# A nanobody against a viral tail fiber protein

Let's begin with the starting design, a nanobody of 123 residues, and how it sat on its target, a viral tail fiber protein.

The starting design: EVQLVESGGGVVQPGRSLRLSCAASGFTISGYWMHWVRQAPGKGLEWIGNIGPKGVTYYNPSLKSLVTISRDDSTNTLYLQMNSLRAEDTAIYYCAREEKPRSFGPLEYLDYWGKGTLVTVSS

The target, possibly one domain of the full protein: MKKTNPFALFRTSTNDEVNGVVVNYGSFRVTVAYAGGANTDYNRLLMKLGKPYLKLIKSGNLPEEVTKEIDEKLYTQTIIKNFEVDVAEEGAEAPVWKRGIPTEEGEVLDYNEENLVSLLRSLPHLFEDIKSFAQDMSNYKPDLEVAKGN

Folding the sequences together gives this model.
Amino acid sequence: MKKTNPFALFRTSTNDEVNGVVVNYGSFRVTVAYAGGANTDYNRLLMKLGKPYLKLIKSGNLPEEVTKEIDEKLYTQTIIKNFEVDVAEEGAEAPVWKRGIPTEEGEVLDYNEENLVSLLRSLPHLFEDIKSFAQDMSNYKPDLEVAKGN
Amino acid sequence: EVQLVESGGGVVQPGRSLRLSCAASGFTISGYWMHWVRQAPGKGLEWIGNIGPKGVTYYNPSLKSLVTISRDDSTNTLYLQMNSLRAEDTAIYYCAREEKPRSFGPLEYLDYWGKGTLVTVSS
């Protein structure tokens, strides 16, 4: 059986960098774009948010609370492309994915920036895992369409 | 030590073209995403575009028709071609390297910057 399919080989990893790769955590999954590279929204937003702090950034003296605020905006607006909760009934043979933000009480709230920020603040280890994934270029497949300039 | 040195800035008339260079030392530019960023007088930073290890370029949509990024791997040099220059293109132009592997938050994502080269578009 062939492992390769023309569409798999010639589909672009820049699509993954921009549109994201699904990271499955079991009872929920998150679609995570790349933090840099082809993700032009990330690159543009980062420069915009960094403008008042450029000197502090270059000297390594940026306050932690400012860094946290910038991270929240960058990730919720340009990195996290989707968040889905498995709402299948107990015993179901396959998950049923619903777009939304889970609460501790088991509700699924609407997908929006406010709810996502609230979730990430409540689950800092999840946020760190998403950041680690997004910052690792090896999680995103190479873009075969652009191999013209080696 | 990693260094990035921009050059090619100066005074240029509106409507003209200009090519900026960014000479890299201490690393091989084809191993990194390399970026161009500018800052107009009294304004914030503006991301222009980048070029990835495989030669793919991406641009700020507002600038896409005016700029082209390229590199010459044999001279380890990054280029920014700017066409049909306007007064609002007056800025300090920086090249910068995207960090890999990442160690910290998003603001360290461009770990080395050049000192910049000034472009003044003036009649």

Nothing was measured at the bench: every structure and every effect on binding was computed. Numbering runs sequentially along each chain, without an antibody scheme.

The binder laid CDR3 against the target's helices, around Tyr42, Leu46 and Ile70, while its framework covered target Met47. All three CDRs met a target loop running from Tyr34 to Ala38. Each round changed the best design so far, initially this one.

## Around the target's loop

Round one changed binder glutamate 98 to tyrosine and tyrosine 109 to threonine. Glu98 had hydrogen-bonded to target Tyr34 and the Gly37 backbone, while Tyr109 had rested on target Tyr42 and Leu46 and bonded to Asn43. Together, the changes were predicted to strongly disfavor binding, and they were dropped. No reliable placement on the target emerged. Either change could have broken hydrogen bonds, so we can't divide the blame.

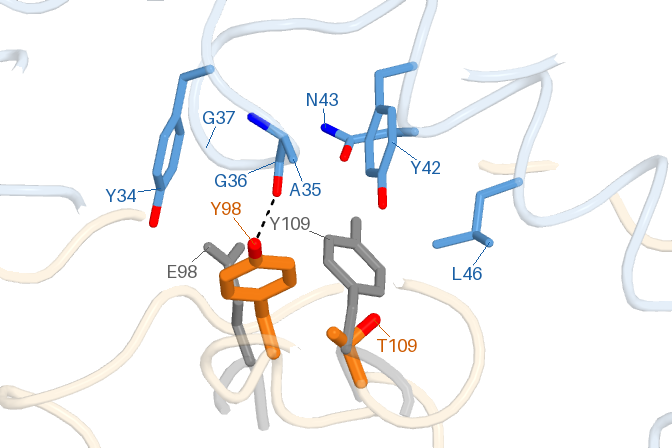
Glutamate 98 to tyrosine and tyrosine 109 to threonine, with old side chains gray, new ones orange, and target residues including Tyr34, Gly37 and Asn43 blue. Here and below, any dashes link polar atoms that lie close in one sampled model; only those that persist from model to model count as bonds in the text.

Round two changed binder asparagine 50 to valine and tyrosine 59 to phenylalanine. Asn50 had bonded to the backbone of target Gly37, and Tyr59 had only grazed target Thr40. The complex was expected to form far less readily, and its geometry was uncertain. Valine's side chain cannot hydrogen-bond, which made it the likelier culprit, though it was never tried alone.

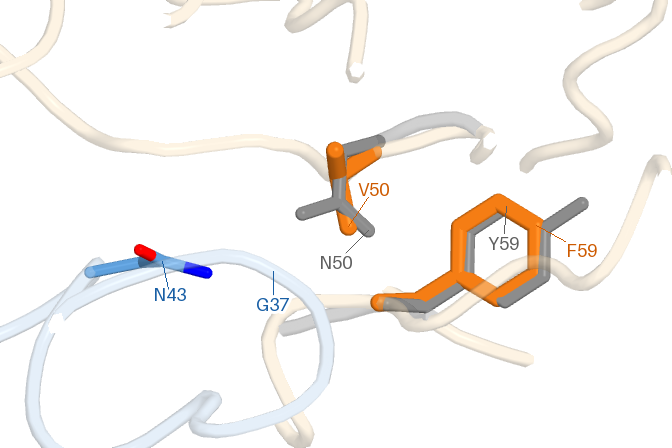
Asparagine 50 to valine and tyrosine 59 to phenylalanine, overlaid on the earlier pose near target Gly37 and Asn43.

Round three changed binder arginine 102 to asparagine. This CDR3 arginine had bonded to the backbone of target Ala35 and leaned on Gln135. The change left a much weaker predicted binder, with no dependable pose. Asparagine is polar too, but it was probably too short to reach that backbone.

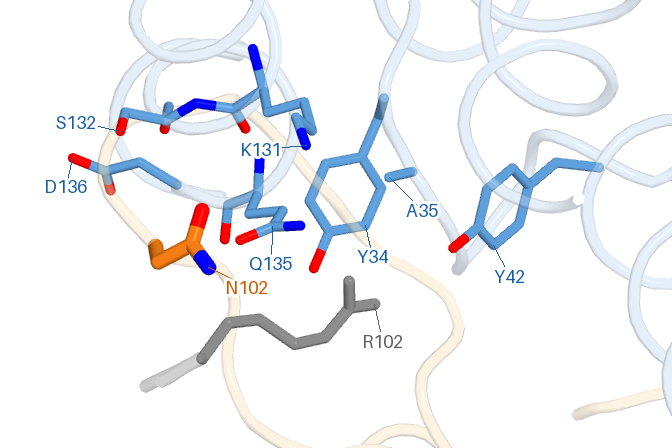
Arginine 102 to asparagine, on the earlier pose beside target Ala35 and Gln135.

## The helical face and the loop's edges

Round four changed binder leucine 107 and tyrosine 109 both to glutamate. Leu107 had touched target Leu46, Gly50 and Ile57, and Tyr109 had met target Tyr42, Asn43 and Leu46. Predicted affinity fell sharply, and the binder's position was unresolved. Burying a charge means stripping away its water, so two carboxylates were plausibly a poor match for this largely nonpolar surface.

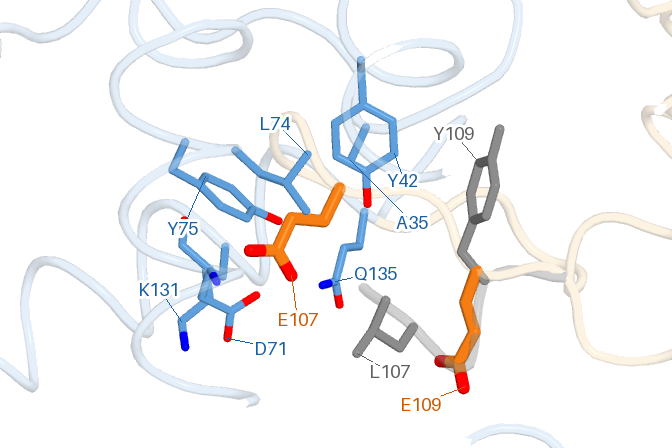
Leucine 107 and tyrosine 109 to glutamate, on the earlier pose with target Tyr42, Asp71 and Leu74.

Round five changed binder tyrosine 58 to asparagine and glutamate 98 to arginine. Tyr58 had lain against target Thr14, Ala38 and Thr40, while Glu98 had held target Tyr34 and Gly37. In the prediction, this pair heavily disfavored binding and gave no trustworthy structure. The lost ring, the reversed charge or both may have been responsible. The starting design remained the best so far.

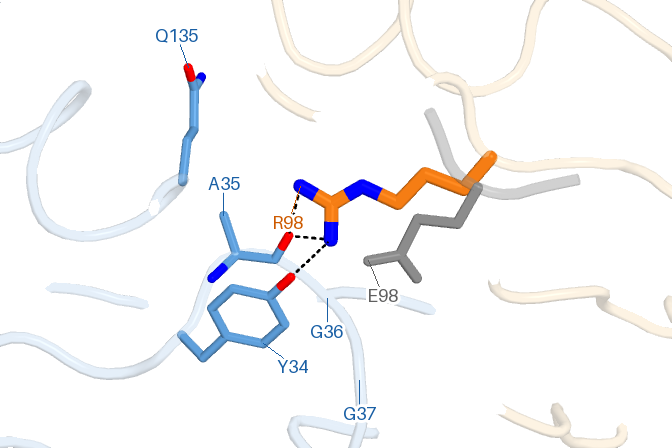
Glutamate 98 to arginine, beside target Tyr34, Gly36 and Gly37.

Round six changed binder tryptophan 33 to tyrosine, in CDR1. The tryptophan had covered target Gly37, Ala38 and Met137. The complex was predicted to form more readily, and this became the best design so far. Tyr33 gave up Ala38 and kept Gly37 and Met137, and it now touched target Glu17 and hydrogen-bonded to it. A phenolic hydroxyl is a good donor for a carboxylate, so the gain likely came from adding a polar partner while keeping aromatic packing.

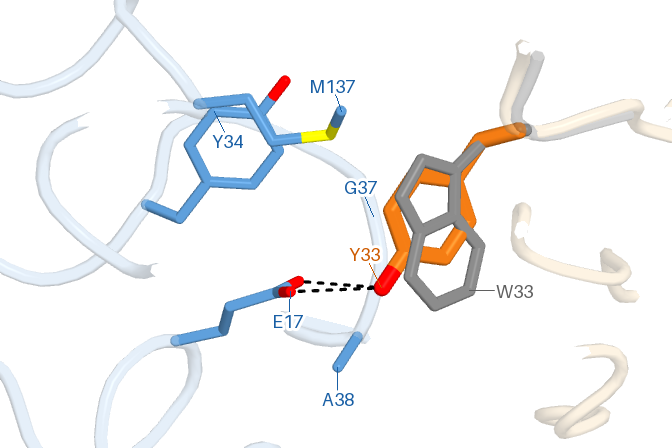
Tryptophan 33 to tyrosine, among target Glu17, Gly37 and Met137.

With Tyr33 carried forward, round seven changed binder tyrosine 58 to leucine and glutamate 98 to valine. Tyr58 had been touching target Ala38, and Glu98 still bonded to target Tyr34 and Gly37. The computed result was a far weaker binder that could not be placed with confidence. Valine could not have kept those bonds, although the loss of Tyr58 may have mattered as well.

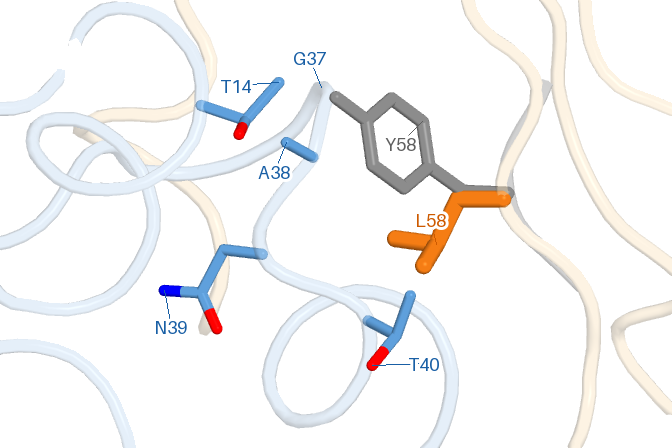
Tyrosine 58 to leucine, on the earlier pose near target Ala38 and Thr40.

## Along CDR3

Round eight changed binder arginine 102 to valine, at the contact with target Ala35 and Gln135. Modelled affinity was greatly reduced, and no clear pose emerged. A short, nonpolar side chain presumably offered neither the reach nor the donor that the target's backbone needed.

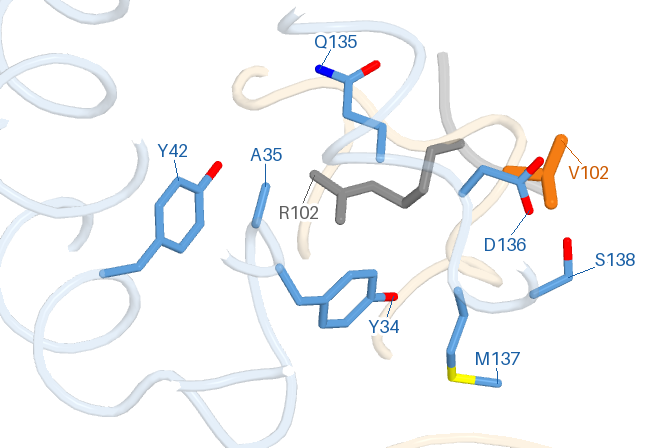
Arginine 102 to valine, on the earlier pose beside target Ala35 and Gln135.

Round nine changed binder leucine 107 to serine. In the best design so far, that leucine sat against target Ile57 and Leu62. The change was computed to strongly disfavor binding, leaving the contacts uncertain. Small, polar serine probably left this hydrophobic patch uncovered.

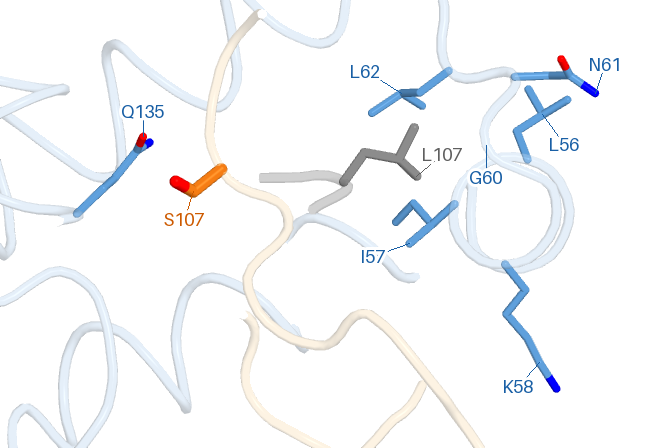
Leucine 107 to serine, on the earlier pose near target Ile57 and Leu62.

Round ten changed binder phenylalanine 104 to proline. The ring had rested on target Ser132. The complex was predicted to form much less readily, with no reliable arrangement. That modest contact hardly explains so large an effect. Proline restricts the backbone, so it may have distorted CDR3.

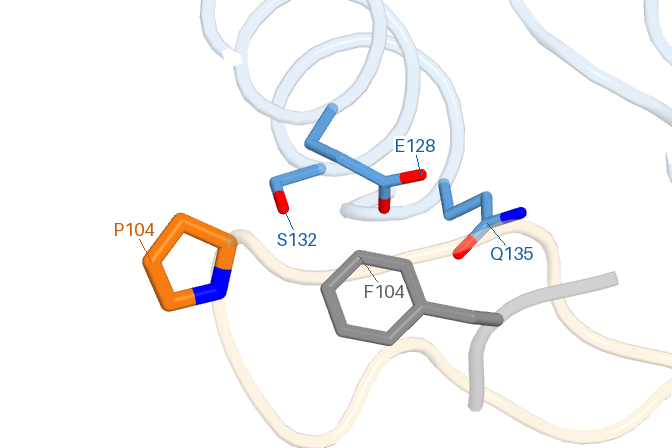
Phenylalanine 104 to proline, on the earlier pose with target Glu128, Ser132 and Gln135.

## The flanks of the target's loop

Round eleven changed binder tyrosine 33 to histidine. The tyrosine had bonded to target Glu17 and touched Gly37 and Met137. This left a far weaker predicted binder, without a settled pose. Histidine is smaller and more polar than tyrosine or tryptophan, and it may have supplied neither their packing nor tyrosine's reach to Glu17. Tyr33 stayed.

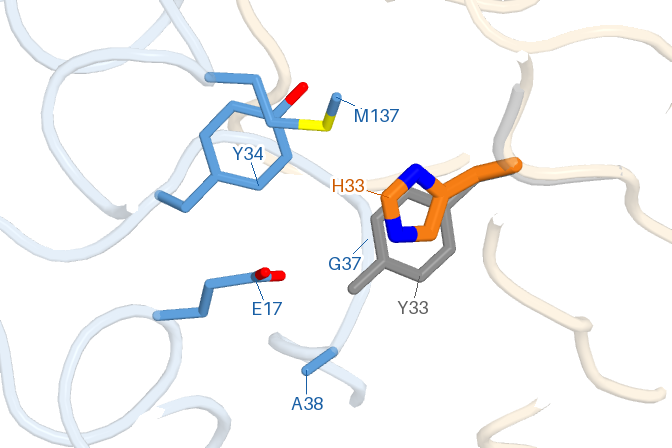
Tyrosine 33 to histidine, on the earlier pose among target Glu17, Gly37 and Met137.

Round twelve changed binder arginine 102 to lysine, again at target Ala35 and Gln135. Predicted affinity was reduced, though less drastically than with asparagine or valine, and the change was dropped. Lys102 made no lasting contact. Nearby, binder Pro106 picked up target Leu62, while binder Leu107 traded that residue for target Met47. Positive charge alone was apparently not enough, and the site seemed to favor arginine's long reach and flat, hydrogen-bonding tip.

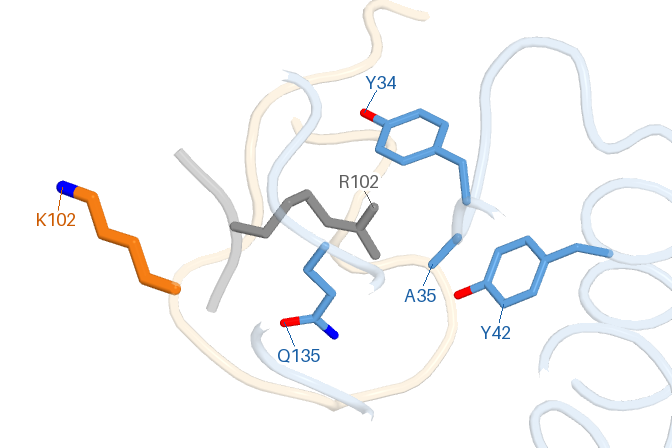
Arginine 102 to lysine, with target Tyr34, Ala35 and Gln135.

Round thirteen changed binder tyrosine 58 to arginine, where the ring had touched target Ala38. The change was expected to disfavor binding severely, and no credible pose was found. A flexible, charged side chain was perhaps a poor substitute for a flat ring over alanine's methyl group.

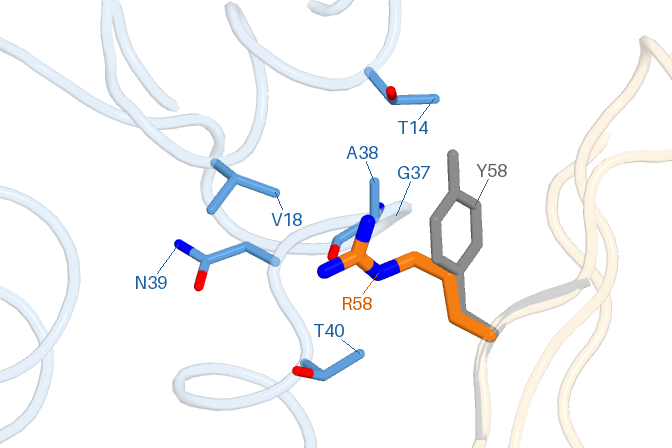
Tyrosine 58 to arginine, on the earlier pose near target Thr14, Ala38 and Thr40.

## CDR2 and the hydrophobic patch

Round fourteen changed binder tyrosine 59 to threonine and leucine 107 to tyrosine. Tyr59 had brushed target Thr40, and Leu107 had met target Ile57 and Leu62. The modelled complex formed more readily, and both changes joined Tyr33 in the best design so far.

Thr59 held no consistent contact. Tyr107 nestled among target Leu46, Gly50, Ile57, Leu62 and Ile70 and hydrogen-bonded to the backbone of Leu46 and Gly50, while binder Pro106 let go of Ile70. The larger ring probably filled the patch better while its hydroxyl found backbone partners. That points toward Tyr107, but neither change was tried alone, so the gain belongs to the pair.

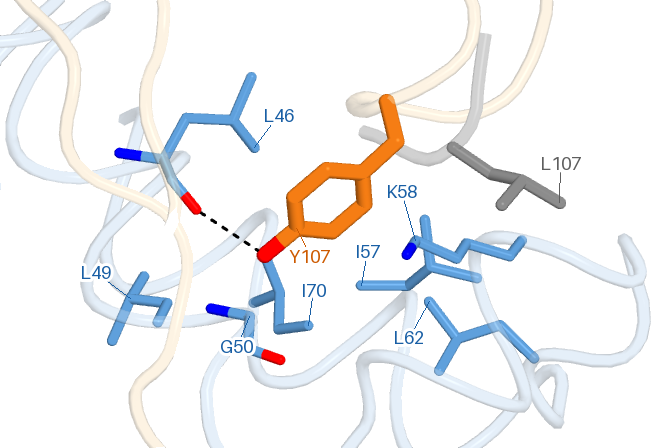
Leucine 107 to tyrosine, among target Leu46, Gly50, Ile57, Leu62 and Ile70.

On this new background, round fifteen changed binder tyrosine 58 to arginine. Here the ring had touched target Ala38 and Thr40. The change again left a much weaker predicted binder with no dependable placement, suggesting that the gain elsewhere had not made this ring dispensable.

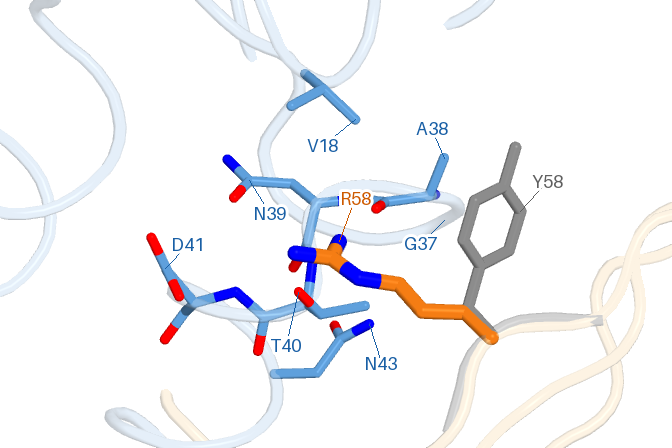
Tyrosine 58 to arginine, on the earlier pose near target Ala38, Thr40 and Asp41.

Round sixteen changed binder lysine 54 to arginine. The lysine had made no regular contact with the target. Predicted affinity was essentially unchanged, so Lys54 stayed. Arg54 reached target Pro142 and Leu144, while binder Trp47 lost target Met47. The gain and loss may have cancelled, or the new contacts may have been worth little.

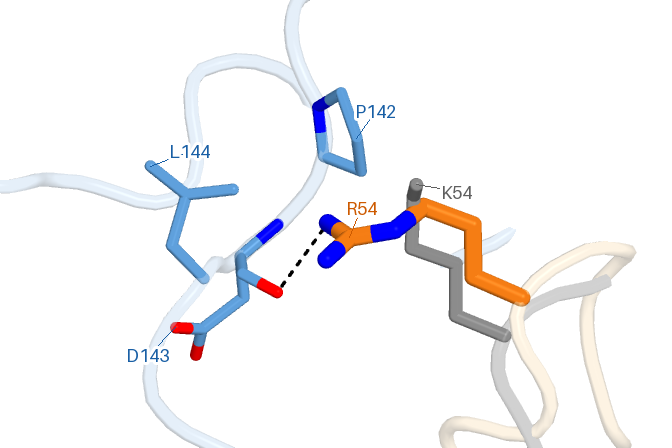
Lysine 54 to arginine, beside target Pro142, Asp143 and Leu144.

Round seventeen changed binder tyrosine 58 to arginine and tyrosine 107 to isoleucine. Tyr58 had covered target Ala38 and Thr40, and Tyr107 had filled the hydrophobic patch and bonded to the backbone of target Leu46 and Gly50. The pair was predicted to strongly disfavor binding, gave no reliable structure and was dropped. Isoleucine lacks the hydroxyl, but Arg58 alone had already brought a large loss, so we can't judge isoleucine separately.

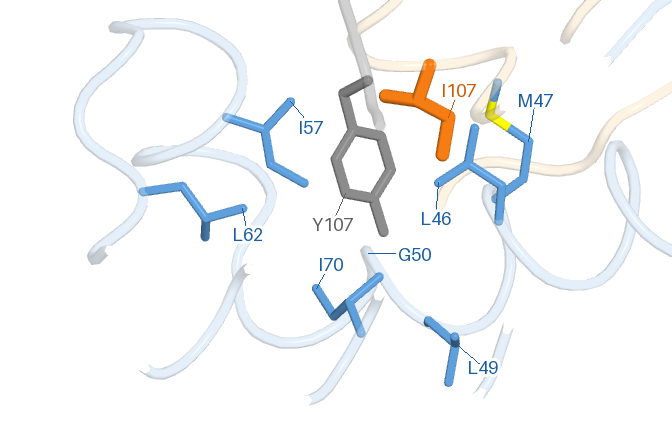
Tyrosine 107 to isoleucine, on the earlier pose among target Leu46, Gly50 and Ile57.

## The whole interface

The best design overall came from round fourteen and carried tryptophan 33 to tyrosine, tyrosine 59 to threonine and leucine 107 to tyrosine. It was predicted to bind far better than the start, with moderate confidence in the modelled interface.

Its sequence: EVQLVESGGGVVQPGRSLRLSCAASGFTISGYYMHWVRQAPGKGLEWIGNIGPKGVTYTNPSLKSLVTISRDDSTNTLYLQMNSLRAEDTAIYYCAREEKPRSFGPYEYLDYWGKGTLVTVSS

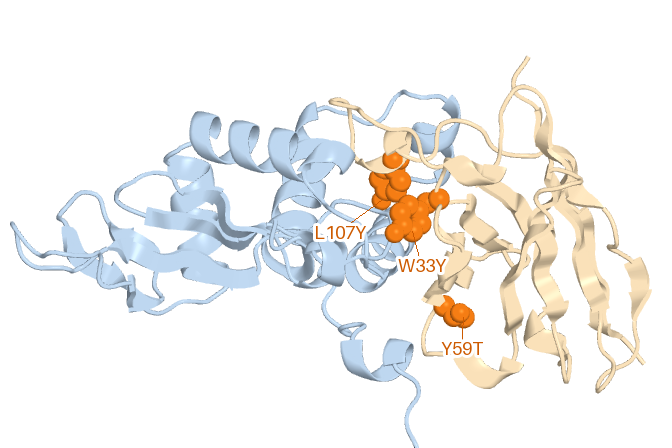
The final complex, with the target pale blue, the binder pale orange and the side chains that differ from the start as orange spheres.

So what did this target want? The predictions favored aromatic rings that could pack and hydrogen-bond at once: binder Tyr33 toward target Glu17, and binder Tyr107, introduced alongside Thr59, in the hydrophobic patch around target Leu46 and Ile57. They also favored keeping the binder's long Arg102 for the target's Ala35 backbone, its Tyr58 ring over target Ala38, and its Phe104.

Binder Asn50 and Glu98 supplied hydrogen bonds to the target's loop, and Tyr109 supplied one to target Asn43. All three looked worth keeping, though they were changed only in pairs. Binder Val37, Leu45, Trp47 and Leu110 formed a nonpolar cover for target Met47, and binder Asn60 bonded to target Arg44, but none of these was varied.

Within the binder, the predictions argued against histidine at 33, arginine at 58, proline at 104, serine at 107 and every replacement tried at 102, even lysine. What they favored was a binder that kept the target's loop hydrogen-bonded and its hydrophobic surfaces covered.